# Mutations in a minibinder against a bacterial hemin receptor

The target is a bacterial hemin receptor, possibly one domain of a larger protein. Its site is mostly helical, with a hydrophobic groove bordered by polar and charged side chains. The binder is an 86-residue minibinder with four helices.

Target sequence: MALSPDQIVLLRTSFDKVRPISEDAAALFYGRLFEIAPDVRALFNTDMAEQGRKLMATLTVVVNGIDNLPALLPAVERLGRRHAGYGVTPEHFVPVGEALIWTLEQGLGDGFTPPVRDAWIEAYGALAGVMQDAANTAPGPFEVAAQ

Starting binder: QRFSAREFIRRLESDGGESAIMEFFDYIDDNEDDEDEDSEDFRESFRDFLDLARNSDSSDDEELQRAFQDFFAPALELLFRAIFGQ

Structure prediction before any mutation:
């Protein structure tokens, strides 16, 4: 579960181009997510502008610290303990990943090259795996087809 | 063994990411009545991390790495909530 140095650079430089349009990017993400997986909307009960700000601020942290994912073990254990039973399943991480990739494609246009897409798929797969281990014991949606 | 907390700060300063995070903190401050514990935890741990990083050119790399991990955990919690609601 390791991104190459080149992939980390691609991740950070592409996200740097999205950050100036954070409000639009967040709106694209949630719009697409709710289109793909309407049942996920029921998990949201707060202002979507506030959720968008949280998303962009926390993605900024994660993107700039992505090469430190192995150091998240204490957070993974705590997150799994707090959020077990909230009805989030491994299947919910699939539409999240699809909405994220689609949003980056819209926001980056011609800058969303195959290497950039591959870097984001790797990054999301790593993040989703950590978060799924915390939430439950099922394999991540992007890692293994052996169900 | 790899020191990455210092590199994180350089990344944050070079790409405008610190400004994006500070804008989120300004939003929280302006809406104190709607403040939640995870957003407050994120703000406090980030400020603690930055204070350590910027006030100690000779700081212990392990101490800075621990402060980074303490900051990164609340950030991940908020990302989970932003993705799945609450």
């Amino acid at each position: 579960m390791a991104l190459s140095p080149d992939q980390i650079v691609l991740l950070r430089t592409s996200f740097d181009k999205v950050r100036p349009i954070s409000e639009d990017a967040a709106a694209l993400f949630y719009g697409r997510l709710f289109e793909i997986a309407p049942d996920v909307r029921a998990l949201f009960n707060t202002d979507m502008a506030e959720q968008g700000r949280k998303l962009m601020a926390t993605l900024t942290v994660v993107v700039n610290g992505i090469d430190n994912l192995p150091a998240l073990l204490p957070a993974v254990e705590r997150l799994g303990r707090r959020h077990a039973g909230y009805g989030v399943t491994p299947e919910h991480f699939v539409p999240v990943g699809e909405a994220l990739i689609w949003t980056l494609e819209q926001g980056l246009g011609d800058g969303f090259t195959p290497p950039v897409r591959d870097a984001w798929i790797e990054a999301y797969g790593a993040l989703a795996g950590v978060m799924q281990d915390a939430a439950n014991t099922a394999p991540g949606p992007f890692e293994v087809a052996a169900q | 063994q790899r020191f990455s907390a210092r590199e994180f700060i350089r990344r944050l300063e070079s790409d405008g990411g610190e400004s994006a995070i500070m804008e989120f903190f300004d939003y929280i401050d302006d809406n104190e009545d709607d403040e939640d514990e995870d957003s407050e935890d994120f703000r406090e741990s980030f400020r603690d991390f930055l204070d350590l990083a910027r006030n100690s050119d000779s700081s212990d790399d392990e101490e800075l790495q621990r402060a980074f991990q303490d900051f990164f955990a609340p950030a991940l919690e908020l990302l989970f909530r932003a993705i799945f609601g609450q």

All structures and outcomes here are computed predictions, and real binding may differ. Each round mutates the incumbent, meaning the best design so far. Residues belong to the binder unless marked as the target's.

## Helix 1 and contacts around the rim

Round 1. Introducing L12→D + R81→W into the starting binder decreases its predicted affinity. Both original residues are peripheral. In helix 1, D12 still grazes target N64 but no longer reaches target T60, while in helix 4, W81 gains packing on target Y86. Elsewhere, F8 loses target V61 and D15 loses its backbone hydrogen bond to target R19, which may outweigh the new aromatic contact.

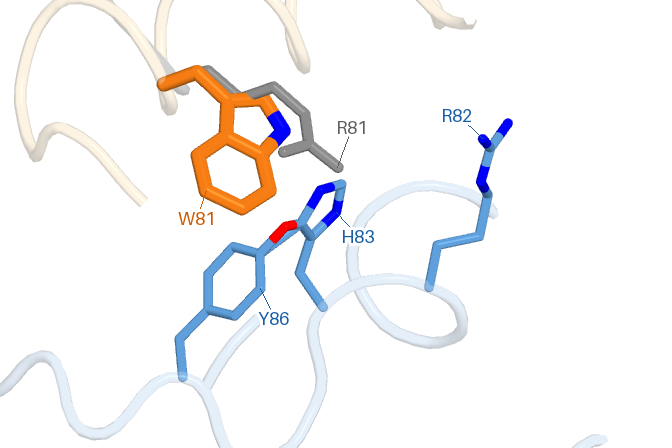
R81→W near target R82, H83 and Y86, with the old side chain gray, the new one orange and target residues blue. Only one of the repeated predictions is pictured each time, with dashes for its possible hydrogen bonds; a bond that most other predictions lack is treated as absent in the text.

Round 2. Against the incumbent, R11→Q + Y27→E is predicted to make a poorer binder. In helix 1, R11 packs on target R12 and N64, hydrogen-bonds to the N64 backbone and forms a salt bridge with target D67. Q11 contacts only target R12, through packing and a hydrogen bond. In helix 2, E27 keeps the tyrosine's packing on target R53 and adds a salt bridge, apparently too little compensation.

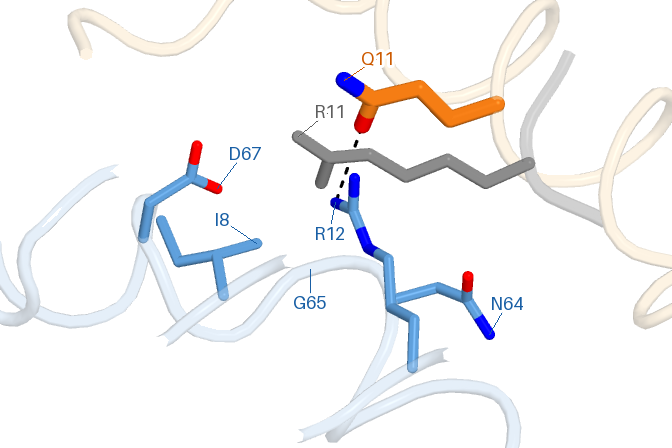
R11→Q with target R12, N64 and D67.

Round 3. Modelled binding under R11→V + E77→Q is severely impaired. The short V11 retains only packing on target N64. In helix 4, E77 packs on target L79, R82 and H83 and pairs with the charge of R82, whereas Q77 keeps only L79. Removing salt bridges from separate parts of the rim plausibly explains the large decline.

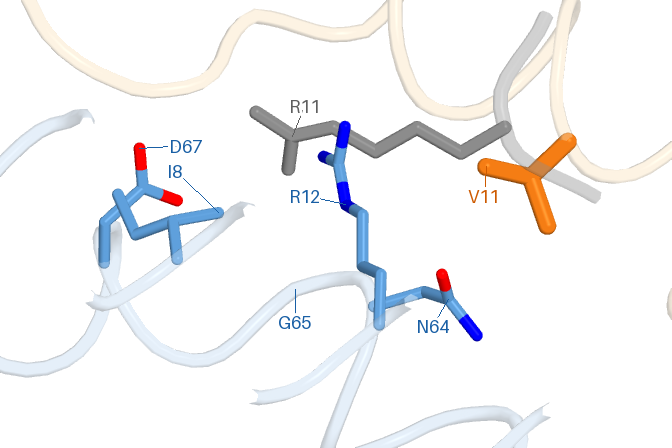
R11→V with target R12, N64 and D67.

Round 4. The binder bearing R11→Y + F68→I is expected to engage the target far less tightly than the incumbent does. No reliable pose emerges, so the new contacts are unknown. Tyrosine cannot form the salt bridge of R11. F68, in helix 4, only brushes target N68, though its ring might support the binder's own fold.

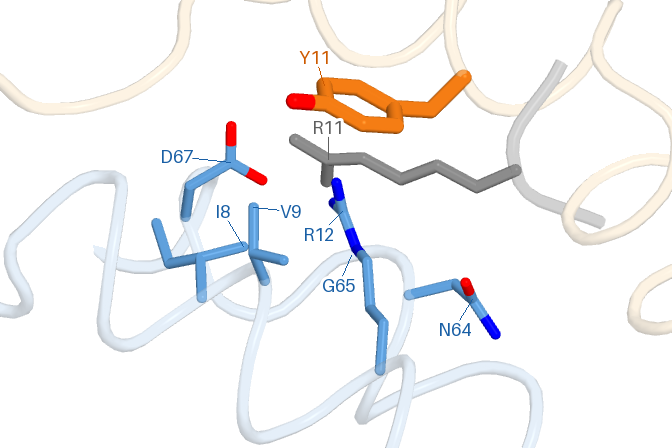
R11→Y with target R12, N64 and D67.

## Helix 4 and the hydrophobic groove

Round 5. Introducing R81→H + F84→A sharply decreases predicted affinity, and the binder's placement becomes uncertain. R81 makes only marginal contacts, but F84, near the end of helix 4, sits among target L43, V88, H92, F93 and V96. Alanine would leave much of that pocket empty, making it the likelier cause, although the pair is not separated.

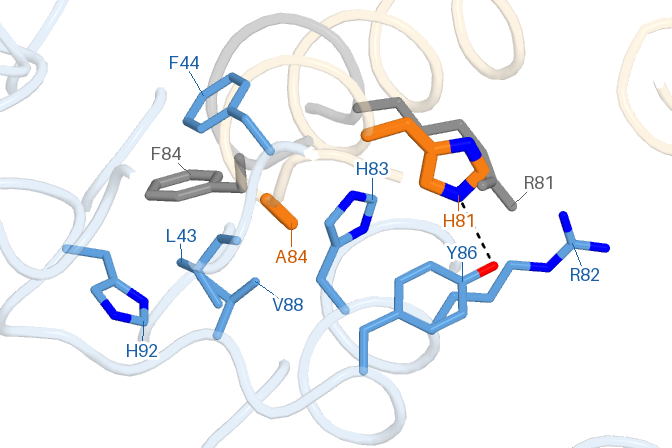
F84→A + R81→H with target L43, H83, Y86, V88 and H92.

Round 6. L12→V + L76→K is predicted to leave a much poorer binder, with no dependable pose. L12 lies at the edge of the site, and L76 of helix 4 lightly touches target L127, V130 and M131. Those neighbours are nonpolar, so a lysine there would probably give up water without finding a charged partner.

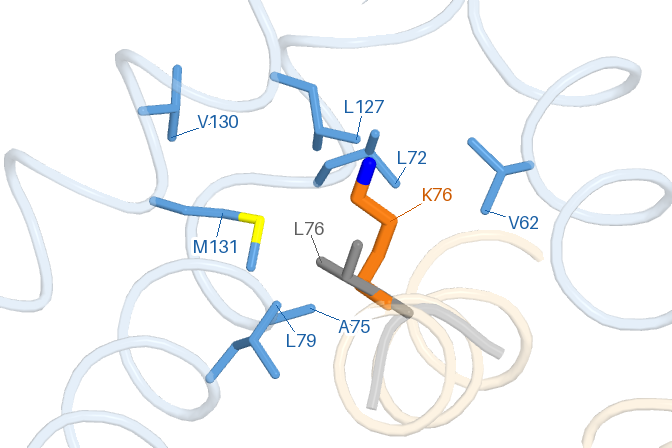
L76→K with target L127, V130 and M131.

Round 7. Predicted binding under F8→A + F84→D is greatly impaired. The complex is too uncertain for contacts to be assigned. F8 in helix 1 normally covers target V61, N64 and G65, so the pair removes aromatic packing at both ends of the site. Aspartate is also a poor chemical match for the largely nonpolar pocket around F84.

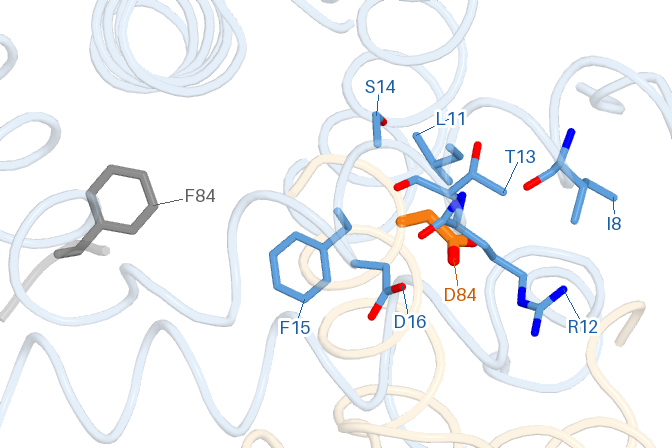
F84→D in the variant overlaid on the earlier design's pose, with target I8, L11, R12 and F15.

Round 8. The binder bearing A73→R + L79→R is modelled to engage far less tightly than the incumbent, again without a trustworthy pose. Both positions are in helix 4, where A73 skims target A75 and R78, and L79 packs on target T58 and L59. Arginine at 73 could repel target R78, while at 79 it would push a charge into the groove.

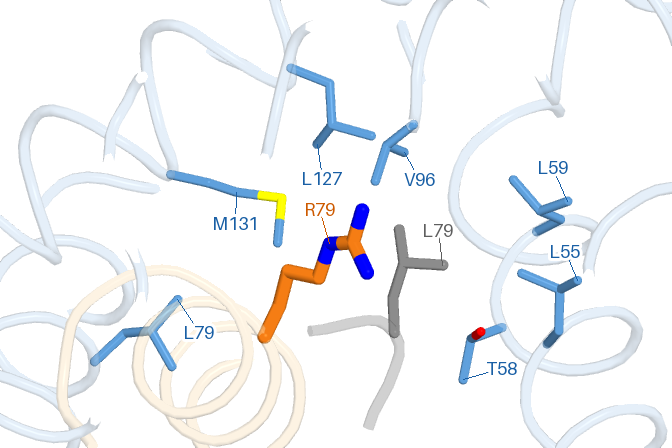
L79→R in the variant overlaid on the earlier design's pose, with target T58, L59, L127 and M131.

Round 9. Introducing L78→R + R81→E decreases predicted affinity. In helix 4, R78 keeps the leucine's packing on target K54 but loses target T58, and E81 gains a salt bridge to that same lysine. Meanwhile, I21 in helix 2 loses target T60 and V61. The new charge pairing seems not to repay the lost packing.

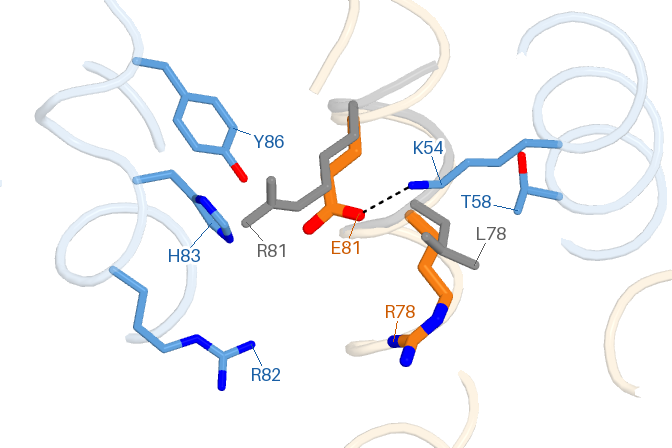
R81→E + L78→R with target K54, T58 and R82.

## Helix 4 and its helix 1 neighbour

Round 10. Against the incumbent, R11→K + Q65→T is predicted to give a much poorer binder. K11 preserves the salt bridge to target D67 but loses target R12 and N64, and F8 slips off target V61. T65 in helix 4 loses the glutamine's faint contacts with target N68 and A71. Positive charge alone may not replace arginine's broad, hydrogen-bonding head group.

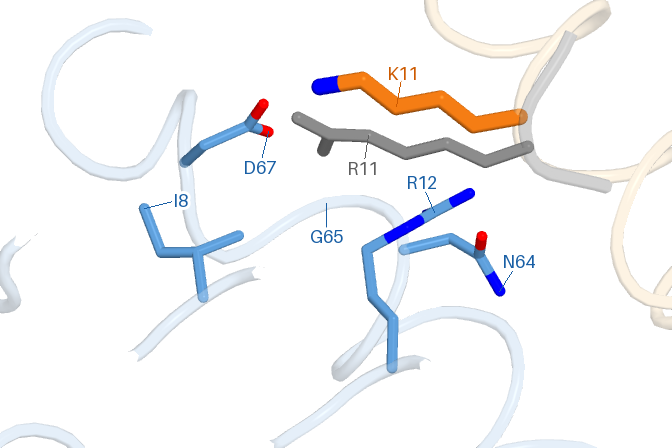
R11→K with target R12, N64 and D67.

Round 11. Predicted binding under F80→Y + I83→M is improved. In helix 4, Y80 keeps the phenylalanine's packing on target V88 and M131 and exchanges target L79 and H83 for Y86. M83 retains target V96 and also reaches target L55. A flexible, unbranched side chain may fill the groove better, and a ring with a polar tip may suit its edge, but neither is tested alone. Both mutations are carried into the new incumbent.

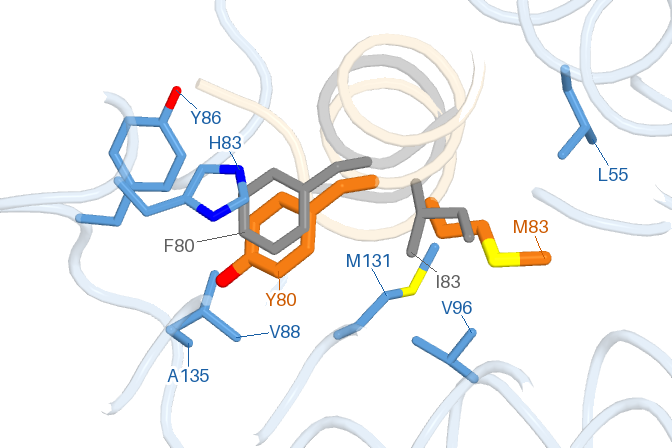
F80→Y + I83→M with target L55, Y86, V88, V96 and M131.

Round 12. The binder bearing L79→M + A82→D is expected to engage far less tightly than this incumbent. M79 keeps target T58, L59 and V62 but loses L127 and M131, which the leucine now reaches. Further along helix 4, D82 preserves the backbone hydrogen bond to target Y30 and packing on target K54 and L55, and adds a hydrogen bond to the L55 backbone. Confining a carboxylate there may be costly, and E77 also loses target H83.

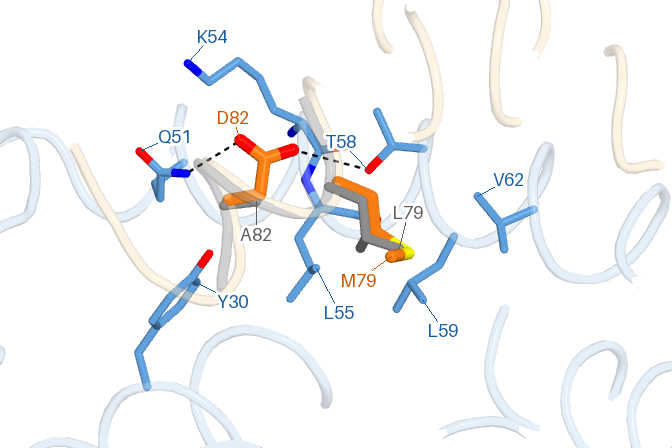
A82→D + L79→M with target Y30, K54, L55, T58, L59 and V62.

## Helices 1 and 2 along the polar rim

Round 13. Introducing F3→Y + Y27→N greatly decreases predicted affinity. F3 in helix 1 packs on target G65, D67 and N68, whereas Y3 keeps only D67. Y27 lies against target E50 and R53, but the shorter N27 makes no lasting contact. Hydrogen bonds from S14 to target R12 and from D15 to target N64 also disappear, suggesting a loosened rim.

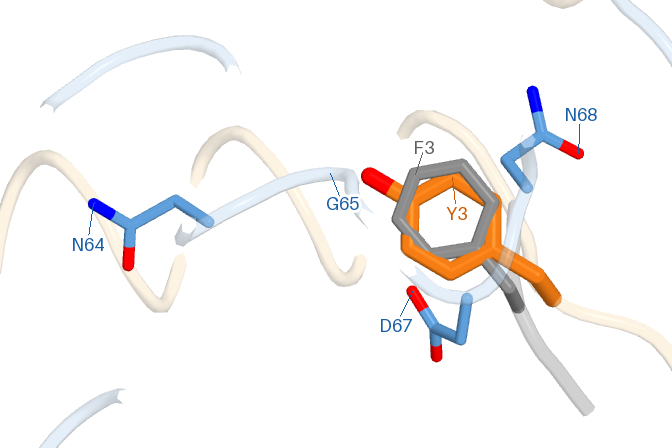
F3→Y with target G65, D67 and N68.

Round 14. Y27→D + A82→F is predicted to leave a poorer binder than the incumbent. D27 scarcely reaches target R53 despite its complementary charge. F82 keeps the alanine's contacts and adds target Q51 and T58, but A75 loses target V61 and D36 loses its salt bridge to target K54. The bulkier ring may shift the binder, or the loss of Y27 may dominate.

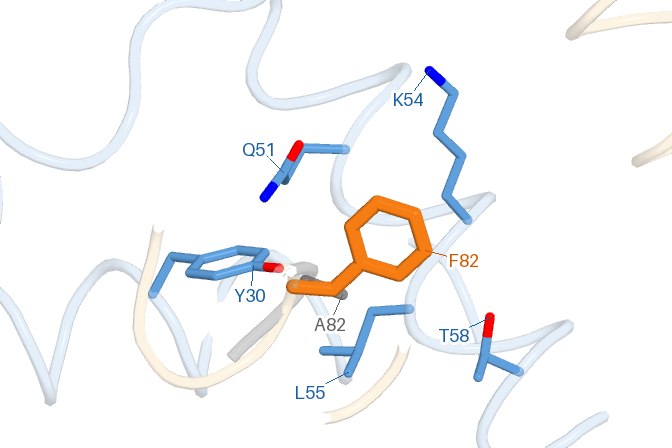
A82→F with target Y30, Q51, K54, L55 and T58.

Round 15. Modelled binding under D15→L + A75→S is strongly impaired. In helix 1, L15 avoids the aspartate's like-charge approach to target D16 and packs on it instead. It keeps the backbone hydrogen bond to target R19 but forfeits the R19 salt bridge and a hydrogen bond to target N64, probably a bad trade. In helix 4, S75 still packs on target V61, although its hydroxyl is less suited to that nonpolar surface.

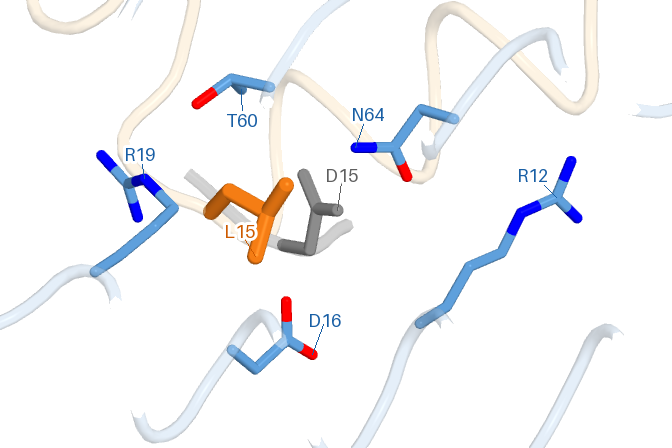
D15→L with target D16, R19 and N64.

Round 16. The binder bearing R11→K + E37→Q is predicted to engage less tightly than the incumbent. This time K11 only packs on target R12, losing both target N64 and D67, and the hydrogen bonds of S14 and D15 to target R12 and N64 go too. Position 37 in helix 3 has no persistent target contact in either form, which points toward the lysine as the cause.

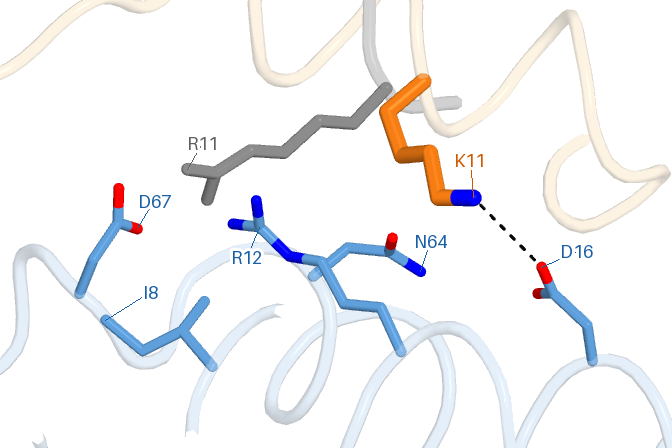
R11→K with target R12, D16, N64 and D67.

## Charged patches flanking the groove

Round 17. Introducing F24→Y + S39→E increases predicted affinity. In helix 2, Y24 packs on target R53, K54 and A57 just as phenylalanine does, with an added hydroxyl that may suit these polar surroundings. In helix 3, S39 hardly reaches target K54, whereas E39 forms a salt bridge with it despite the nearby target E50. D36 gives up its own bridge to that lysine, so the contacts only partly explain the gain. Both mutations join the incumbent.

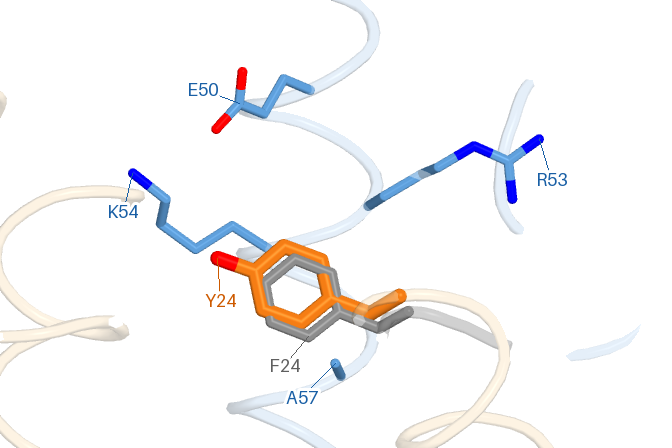
F24→Y with target E50, R53, K54 and A57.

Round 18. Against this incumbent, R11→Q + Y80→M is predicted to make a poorer binder. Q11 again loses target N64 and D67. M80 keeps target M131 but gives up target Y86 and V88, and M83 trades target L55 for Y124. Methionine may lack the broad face needed to span this edge of the groove.

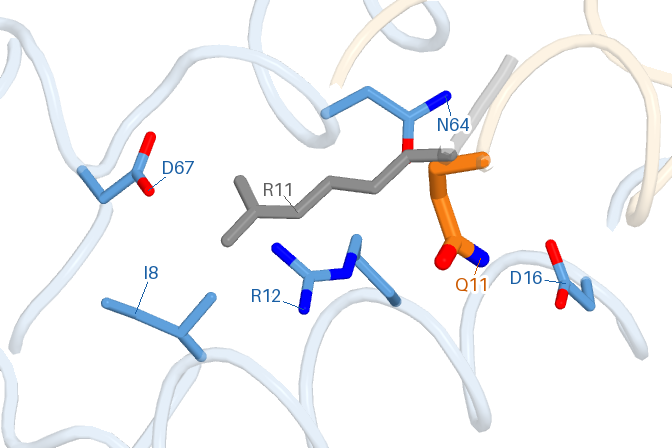
R11→Q with target R12, N64 and D67.

Round 19. Predicted binding under R11→Y + E77→T is impaired. Y11 packs on target R19, T60 and N64 and hydrogen-bonds to R19, but the salt bridge to target D67 is gone, as is that between D15 and target R19. T77 retains packing on target L79 and H83 without the glutamate's hydrogen bonds to target H83 and Y86. Added packing seems not to offset these polar losses. A pose does form here, so tyrosine alone is unlikely to explain its absence in round 4.

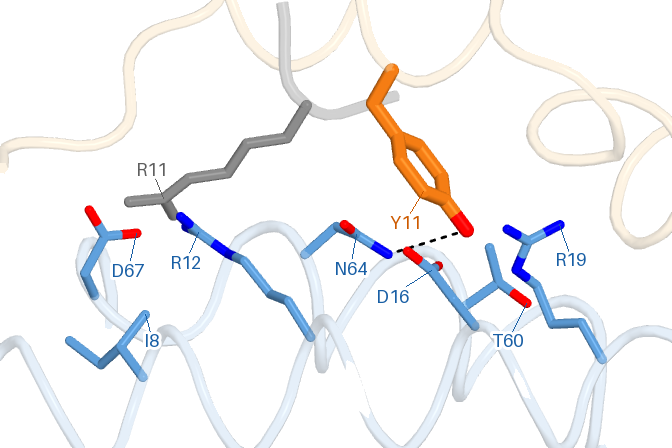
R11→Y with target R12, R19, T60, N64 and D67.

## The complete interface

The best design is that of round 17, carrying F24→Y + S39→E + F80→Y + I83→M. It is predicted to bind far better than the starting design, and its interface is modelled with confidence.

Final binder: QRFSAREFIRRLESDGGESAIMEYFDYIDDNEDDEDEDEEDFRESFRDFLDLARNSDSSDDEELQRAFQDFFAPALELLYRAMFGQ

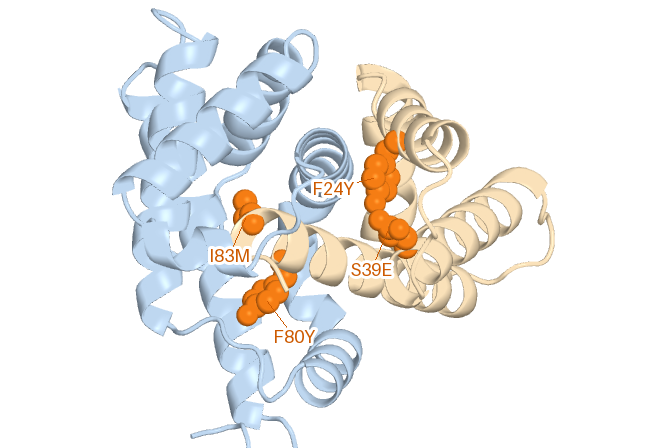
The whole final complex, with the target pale blue, the binder pale orange and side chains that differ from the start as orange spheres.

Because every round changes two residues, preferences at single positions remain inferences. In the groove, the predictions favor uncharged, well-fitting side chains on helix 4: leucine at 76 and 79, tyrosine at 80, a small alanine at 82, methionine at 83 and phenylalanine at 84. Target V61 stays covered by the nonpolar F8, I21, F42, F71, F72 and A75.

At the rim, they favor arginine at 11 for target N64 and D67, aspartate at 15 for target R19, and glutamate at 77 for target H83 and Y86. Tyrosines at 24 and 27 lie along target R53, while glutamate at 39 meets target K54.

The predictions disfavor putting charges into the groove, shrinking the aromatic residues at 8, 27 and 84, and replacing R11, even with lysine. A new salt bridge or a larger side chain is not enough in itself when established packing or hydrogen bonds are lost along with it.